Tuning an antibody Fv against a HicA family toxin

Our starting design is an antibody Fv that sits across a loop and a helix of its target, a type II toxin-antitoxin system HicA family toxin from Methanosarcinaceae. Every structure and binding outcome here is computed, and none is measured.

The starting design: VH: QVQLQQPGTDLVKPGASVKLSCKASGYTSKYPGFHWVKQRPGQGLEWIGNIYRGDGFTNQNEKFKNKATLTVDKSSSTAYMHLSSLTSEDSAVYYCAISHLKSEYWGQGTTLTVSS VL: DIVMTQSQKFMSTSVGDRVSVTCKASQNIDDNLAWYQQKPGQSPKALIYSASKRYSGVPDRFTGSGSGTDFTLTISDVQSEDLTEYFCEQTYKPPYTFGGGTKLEIK

The target: MRYKCREIEHALKKKGFVEIRSHNHKKFYFQNRSGRFPIKTITSHSNPEYSGILLSQLIHQLHLSPEQFHDLIQCPLSKEKLEEIYVSKFSK

Computed backbone of the complex, before any changes:
């Protein structure tokens, strides 16, 4: 699996992540009007594409399965469904 | 069922400070945002800010940055709003609210009267 | 700050009618729009989130539509208890902002 950095960043913002820029990186955390969850990841514009270990680390930071991450990027996973996943995962 | 408890009224003198409370009971996420909203008599709704229970991170309307300070006590699931240097313009109903999935819960509001 | 405009402060309608309340955002907010109902002396009641999705327990006569900058709350088969005030709120980014409100009155 291989994804462009811009593709990942666009999907994260569309699905409820807030971006904070820092020099050569962007931090993304899942925060919206209803909650702020302990879910963070970082992208770097020095990495135009993500694959292999870098991609696996990013997916792990998002607390998603590879399949859920694919659905997040390719659109079937809605922002509302993503919030349900995180509420379920981090309420207990 | 989630409920938000707020004191019904508070009467204070100009120049004083007050600390309003909002206690959540029932099932909630560990990570909700407590929102504070002001409504003066006969007027609309004005968002003051929010505080997240999980880490105390706040977003605040710039209009209120020198008026309101938001805090939260995680153990009691109680949000607080401290209002300083009170004037008659601060006389209003103050609501707290939280959202959880497909539900939103509002307190009944605290009516603050700043009397001369 | 994102300014939310409800251009009609008052609207007249009758029980059984269909009425639409409008709300305009000063910039694109995608579908990040909520609608609230407020009866006199009561706290706001949340009706709609994400422009078109009803909160749990909200009657299906309340429908939300729109995206971007133009949003509509439509009440079909208006009931007497619906003759009260409605606010929109942008839920896109802080500071979250409300429209000025629209009061529905009996014709």
């Amino acid at each position: 699996m291989r994804y462009k950095c811009r593709e990942i960043e666009h999907a994260l913002k569309k699905k409820g992540f807030v971006e904070i820029r820092s020099h050569n990186h962007k931090k993304f955390y899942f925060q919206n009007r209803s909650g702020r969850f302990p879910i963070k990841t970082i992208t770097s514009h020095s990495n135009p594409e993500y694959s292999g270990i870098l991609l696996s680390q990013l997916i792990h930071q998002l607390h998603l399965s590879p399949e859920q991450f694919h659905d997040l990027i390719q659109c079937p996973l809605s922002k509302e469904k993503l919030e349900e996943i995180y509420v379920s995962k981090f309420s207990k | 069922q989630v409920q938000l408890q707020q004191p019904g009224t508070d009467l204070v003198k100009p120049g004083a400070s007050v600390k309003l409370s909002c206690k959540a009971s029932g099932y909630t996420s560990k990570y909700p945002g407590f929102h504070w909203v002001k409504q003066r008599p006969g007027q609309g709704l004005e968002w003051i800010g929010n505080i997240y229970r999980g880490d105390g991170f706040t977003n605040q309307n710039e209009k209120f940055k020198n008026k309101a300070t938001l805090t939260v006590d995680k153990s009691s699931s109680t949000a607080y709003m401290h209002l300083s240097s009170l004037t008659s313009e601060d006389s209003a109903v103050y609501y707290c609210a939280i959202s959880h999935l497909k539900s939103e819960y509002w307190g009944q509001g605290t009516t603050l009267t700043v009397s001369s | 700050d994102i300014v939310m405009t409800q251009s009609q402060k008052f609207m007249s309608t009758s029980v059984g009618d269909r009425v639409s309340v409008t709300c305009k955002a000063s910039q694109n907010i995608d579908d990040n729009l909520a609608w609230y109902q407020q009866k006199p002396g009561q706290s706001p009641k949340a009706l709609i989130y994400s422009a078109s999705k009803r909160y749990s327990g909200v009657p299906d006569r309340f429908t939300g539509s729109g995206s971007g900058t133009d949003f509509t709350l439509t009440i079909s088969d208006v009931q007497s208890e619906d003759l009260t005030e409605y606010f929109c709120e942008q839920t896109y980014k802080p500071p979250y902002t409300f429209g000025g409100g629209t009061k529905l009155e009996i014709k």

Numbering runs sequentially along each chain. Antibody residues carry VH or VL, and unprefixed residues belong to the target.

On the target loop, Arg33 reaches between the antibody chains to form salt bridges with VH Glu104 and VL Glu89, while CDR-H1 and CDR-H2 follow the neighbouring residues. On the helix, VH Leu101 rests against Glu83, Glu84 and Val87, and VL meets Lys79 and Glu80.

We begin with VH p.Tyr31Leu in CDR-H1. The tyrosine lies against Phe37, Pro38 and Phe90, and shares a backbone hydrogen bond with Arg36. The variant scores about level with the starting design, which remains the reference, our best so far. Leucine keeps the bond and touches Phe37, Phe90 and Ser91, so the ring seems dispensable.

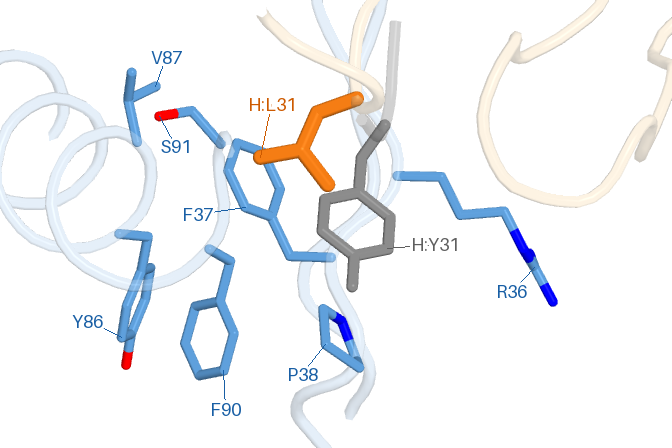
VH p.Tyr31Leu near Arg36, Phe37 and Phe90, with the old side chain gray, the new one orange and target residues blue. Here and below, any dashes link polar atoms that lie close in one sampled model; the text follows the consensus of the predictions, so the two can differ.

Next comes VH p.Asn50Trp in CDR-H2, where asparagine only grazes Arg33. This substitution is predicted to diminish binding sharply. The model cannot place the variant reliably, so crowding by the large indole is only a guess.

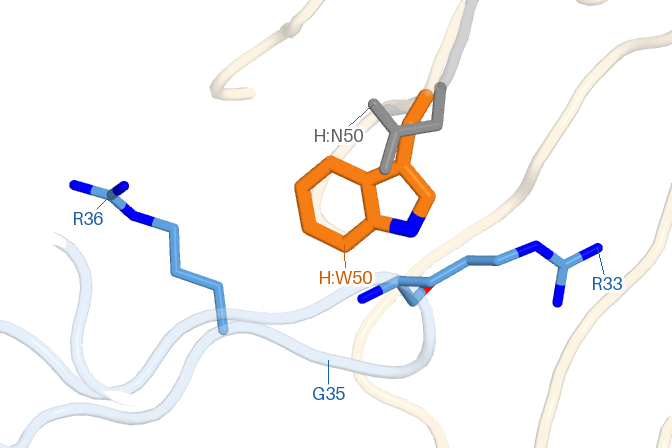
VH p.Asn50Trp, laid onto the reference pose beside Arg33, Gly35 and Arg36.

In CDR-L3, VL p.Thr91Ser trims a threonine that leans on Arg33. Expected affinity hardly changes. Serine maintains the contact, suggesting that the missing methyl group contributes little.

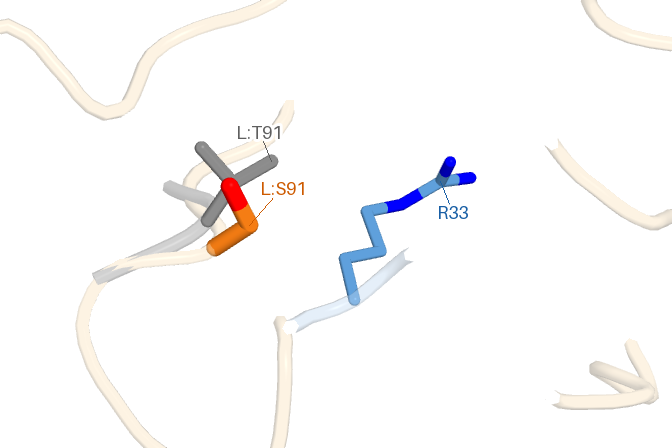
VL p.Thr91Ser beside Arg33.

VH p.Tyr52Asp replaces a CDR-H2 tyrosine that covers Gln31, Gly35 and Arg36 and hydrogen-bonds to the Asn32 backbone. By the model, this variant is less likely to bind. Aspartate bonds to the Arg36 backbone, VH Tyr31 loses its own bond there, and VL Glu89 settles against Arg33. A small polar group probably cannot replace the ring's broad contact.

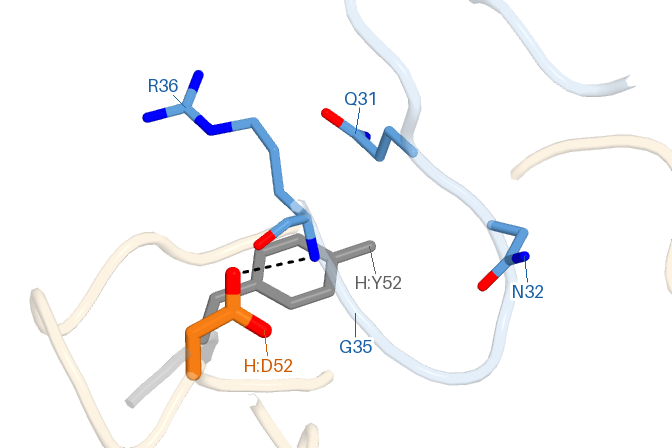
VH p.Tyr52Asp with Gln31, Asn32, Gly35 and Arg36.

With VH p.Asn50Asp, we put a negative charge on the residue that skims Arg33. The result scores far below the reference. Aspartate finds no lasting target contact, and VH Ser99 loses its hydrogen bond to Arg33. Since the size is nearly unchanged, the charge may be upsetting an arginine site already supplied with acidic partners.

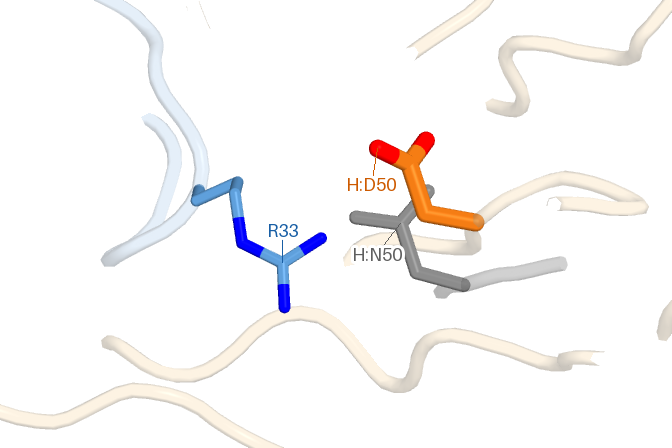
VH p.Asn50Asp near Arg33.

The next step is VH p.Lys102Arg in CDR-H3, where lysine just reaches Glu84. Predicted binding stays much the same. Arginine does form a salt bridge with Glu84, but competition from water may leave little net gain.

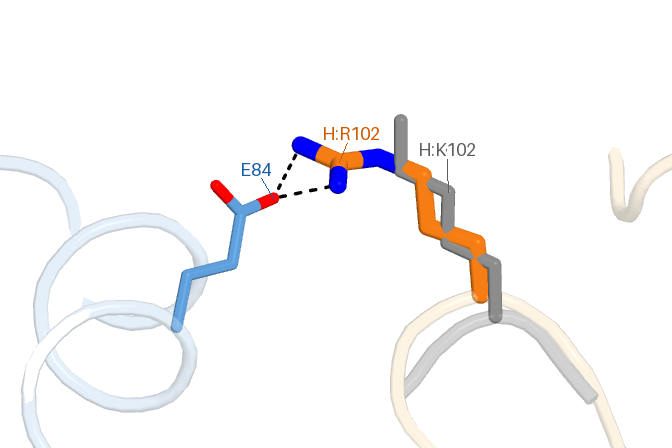
VH p.Lys102Arg beside Glu84.

VH p.Tyr31Ala removes the ring that meets Phe37, Pro38 and Phe90. The model finds this variant about as likely to bind as the reference. Alanine holds no steady contact, and the backbone bond from VH Gly33 to Ser34 disappears. New contacts may compensate: VH Pro32 meets Gly35, VH Lys102 pairs with Glu84, and VL Tyr96 bonds to the Arg33 backbone.

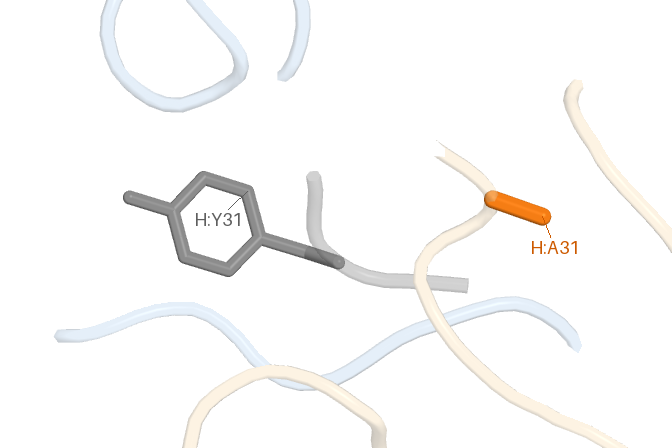
VH p.Tyr31Ala, with the old binder laid onto the new pose and no target residue close enough to draw.

Next door, VH p.Pro32Ala changes a proline that brushes Ser34 and Gly35. It is predicted to boost binding, and the variant becomes the reference. Alanine touches the same residues just as lightly, so the contacts do not explain the gain. Perhaps CDR-H1 settles more easily without proline's backbone constraint.

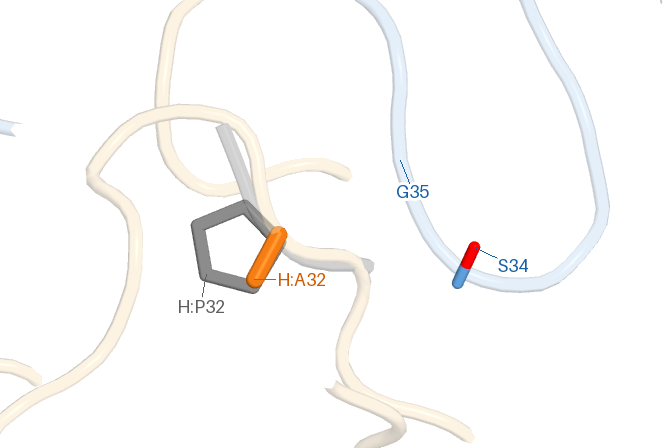
VH p.Pro32Ala beside Ser34 and Gly35.

On that background we try VH p.Ser99Pro in CDR-H3, where serine hydrogen-bonds to Arg33 and rests against Ser34. It scores about even with the reference and is not kept. Proline fits against both residues, apparently making up for the lost hydrogen bond.

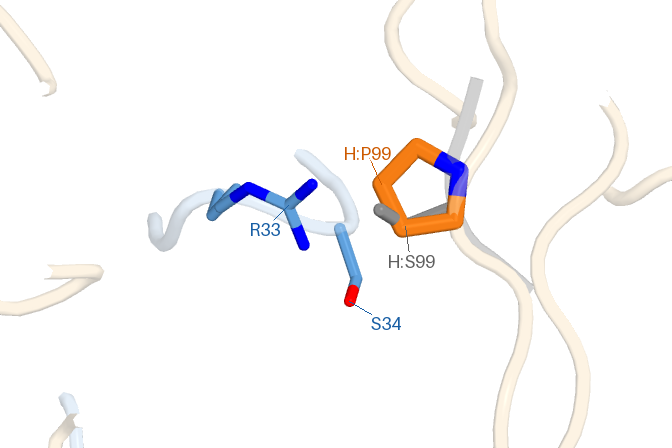
VH p.Ser99Pro with Arg33 and Ser34.

VH p.Ser29Phe enlarges a CDR-H1 residue that has only a glancing contact with Phe37. The substitution is expected to enhance affinity, and it joins VH Ala32 in the reference. The new ring lies against Phe37 and Val87, plausibly burying a hydrophobic patch between the target's loop and helix that serine cannot cover.

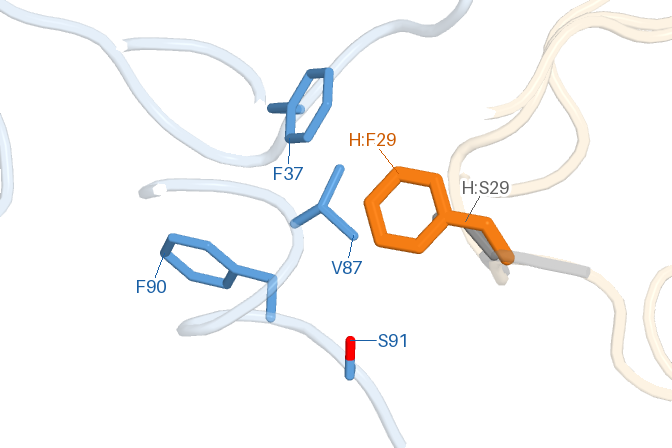
VH p.Ser29Phe among Phe37, Val87, Phe90 and Ser91.

VH p.Ser99Asn returns us to the serine that bonds to Arg33 and touches Ser34. Modelled affinity is essentially unchanged. Asparagine stays against Ser34 and moves the hydrogen bond there, which suggests that this position need not bond to the arginine.

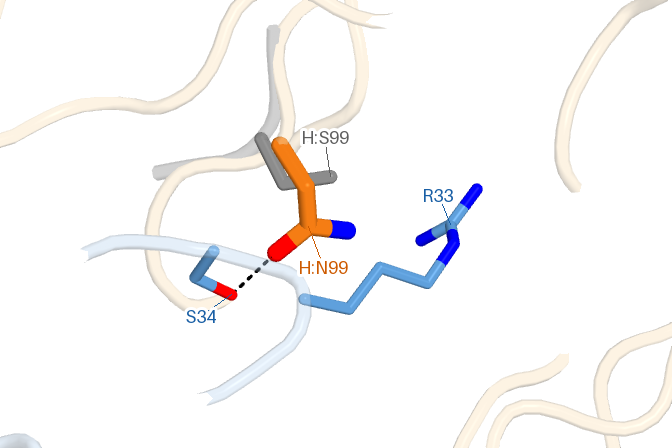
VH p.Ser99Asn with Arg33 and Ser34.

Now VH p.Tyr52Gln puts a neutral amide in place of the ring lying over Gln31, Gly35 and Arg36. This is expected to reduce affinity greatly. Glutamine touches Arg36 and bonds to its backbone, but the other contacts go, as does the bond from VH Tyr31 to Arg36. Losing the tyrosine therefore looks more important than aspartate's charge in the earlier step.

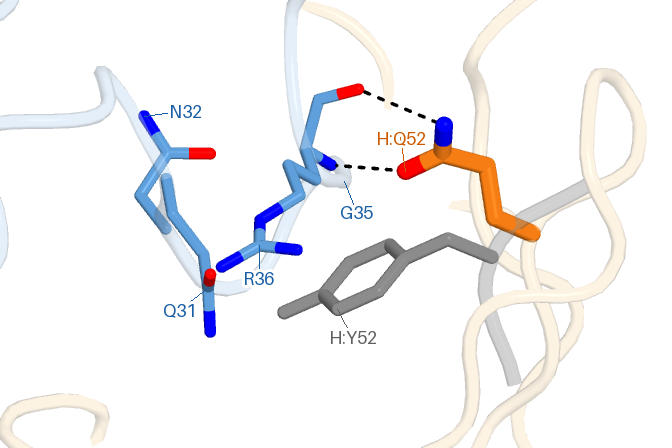
VH p.Tyr52Gln with Gln31, Asn32, Gly35 and Arg36.

VL p.Tyr96Ser shortens a CDR-L3 residue that flanks Arg33. The variant scores on a par with the reference. Serine makes no stable target contact, and VL Lys53 loses its salt bridge to Glu80. VH Ser99 now presses against Arg33, possibly offsetting the missing ring.

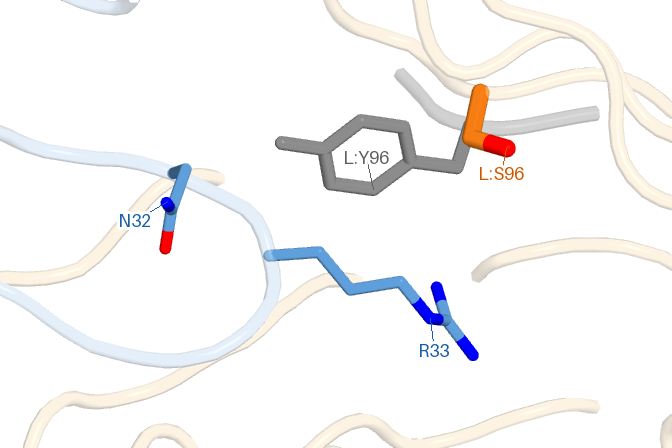
VL p.Tyr96Ser near Asn32 and Arg33.

We revisit VH p.Asn50Trp, now with VH Phe29 and VH Ala32 in place and the asparagine still grazing Arg33. The variant is far less likely to bind, by the model. Tryptophan contacts Asn32 and Arg33, but VH Tyr52 parts from Gln31, VH Ser99 from Ser34, and VL Tyr96 from Arg33. Its bulk seems to lever the target loop out of position.

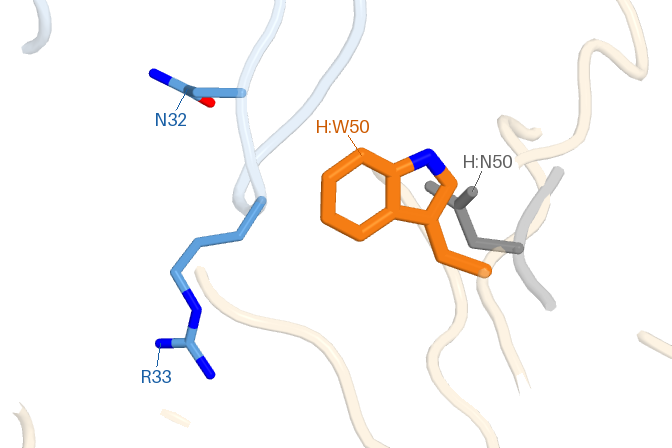
VH p.Asn50Trp beside Asn32 and Arg33.

VH p.Tyr52Gly removes the whole side chain that meets Gln31, Asn32, Gly35 and Arg36. It scores far below the reference. Glycine has no steady contact, VH Tyr31 again loses its bond to Arg36, and VH Ser99 slips off Ser34. Taken together, the replacements suggest that this tyrosine seats the loop for its neighbours too.

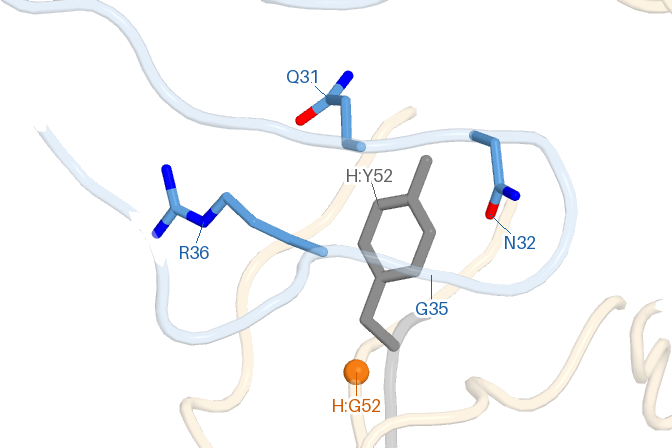
VH p.Tyr52Gly with Gln31, Asn32, Gly35 and Arg36.

With VL p.Tyr96Gln, a flexible amide replaces the ring alongside Arg33. Little change in binding is predicted. Glutamine makes no lasting contact and VL Thr91 loses touch with Arg33, while VH Ser99 again closes in. This side of the arginine site appears adaptable.

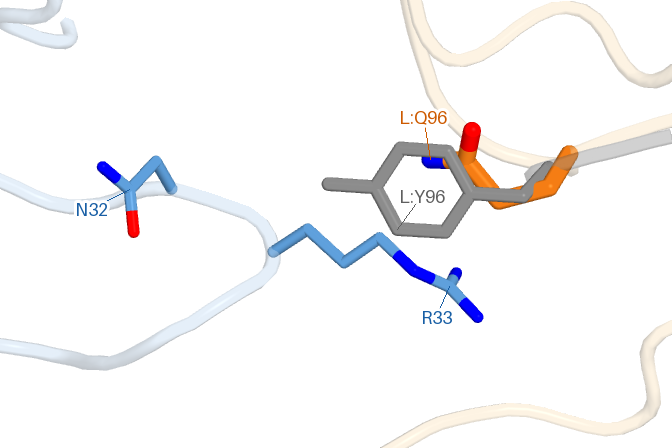
VL p.Tyr96Gln near Asn32 and Arg33.

In the framework, VL p.Tyr49Asp alters a tyrosine in faint contact with Glu80. The substitution is predicted to diminish binding. Aspartate gains no steady partner, and VL Ser50 loses its hydrogen bond to Glu80. Repulsion between the acids is a likely cause, though the ring may also support CDR-L2.

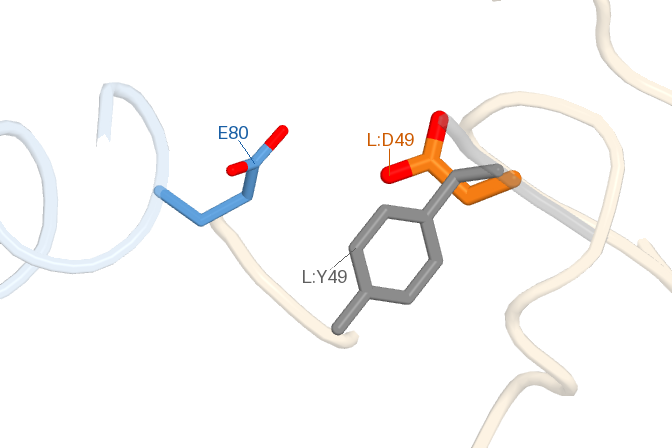
VL p.Tyr49Asp near Glu80.

VH p.Ser99Pro comes up again, now alongside VH Phe29, replacing the serine that bonds to Arg33 and touches Ser34. It scores above the reference and is kept. Proline lies against both residues as before, while VL Lys53 loses its salt bridge to Glu80. These contacts do not explain the different outcome. Since the backgrounds differ only at VH position 29, the benefit may depend on that phenylalanine.

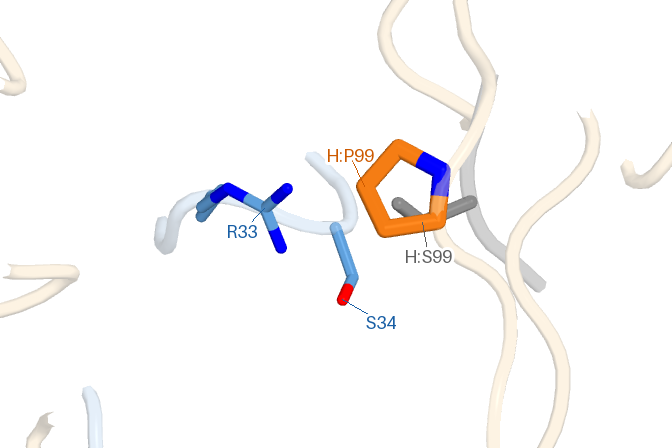
VH p.Ser99Pro beside Arg33 and Ser34.

The best design overall thus carries VH p.Ser29Phe, VH p.Pro32Ala and VH p.Ser99Pro, with VL unchanged. It scores far above the start, and its interface is predicted with confidence.

Its sequence: VH: QVQLQQPGTDLVKPGASVKLSCKASGYTFKYAGFHWVKQRPGQGLEWIGNIYRGDGFTNQNEKFKNKATLTVDKSSSTAYMHLSSLTSEDSAVYYCAIPHLKSEYWGQGTTLTVSS VL: DIVMTQSQKFMSTSVGDRVSVTCKASQNIDDNLAWYQQKPGQSPKALIYSASKRYSGVPDRFTGSGSGTDFTLTISDVQSEDLTEYFCEQTYKPPYTFGGGTKLEIK

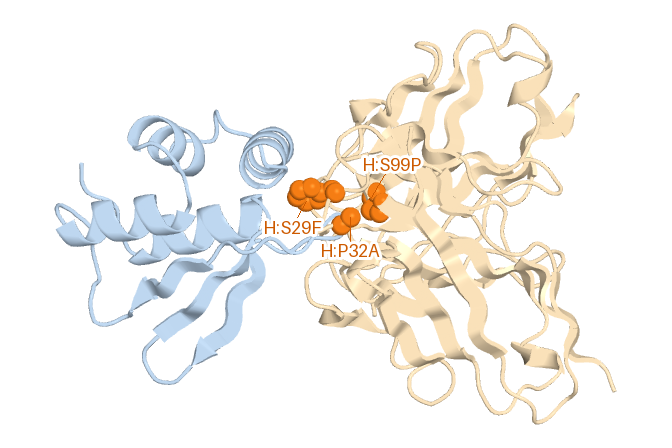
The whole final complex, with the target pale blue, the binder pale orange and side chains that differ from the start as orange spheres.

So what does this target want from a binder? The predictions favor a close fit around its loop. In the best design, Arg33 is held by VH Glu104, VL Glu89, VH His35 and VL Tyr36, and Arg36 by VH Asp55 and VH Phe57. Along the helix, VH Leu101 supplies nonpolar contact, VL Asp31 pairs with Lys79, and VL Ser50 bonds to Glu80. None of these antibody residues is varied, so their roles rest on the modelled structures alone.

Among the tested positions, the predictions favor tyrosine at VH 52, asparagine at VH 50, phenylalanine at VH 29 to cover Phe37 and Val87, alanine at VH 32 and, in that setting, proline at VH 99. VH 31, VH 102, VL 91 and VL 96 tolerate the replacements tried. The predictions argue against stripping the ring from VH 52, adding bulk or negative charge at VH 50, and placing an acid at VL 49 beside Glu80.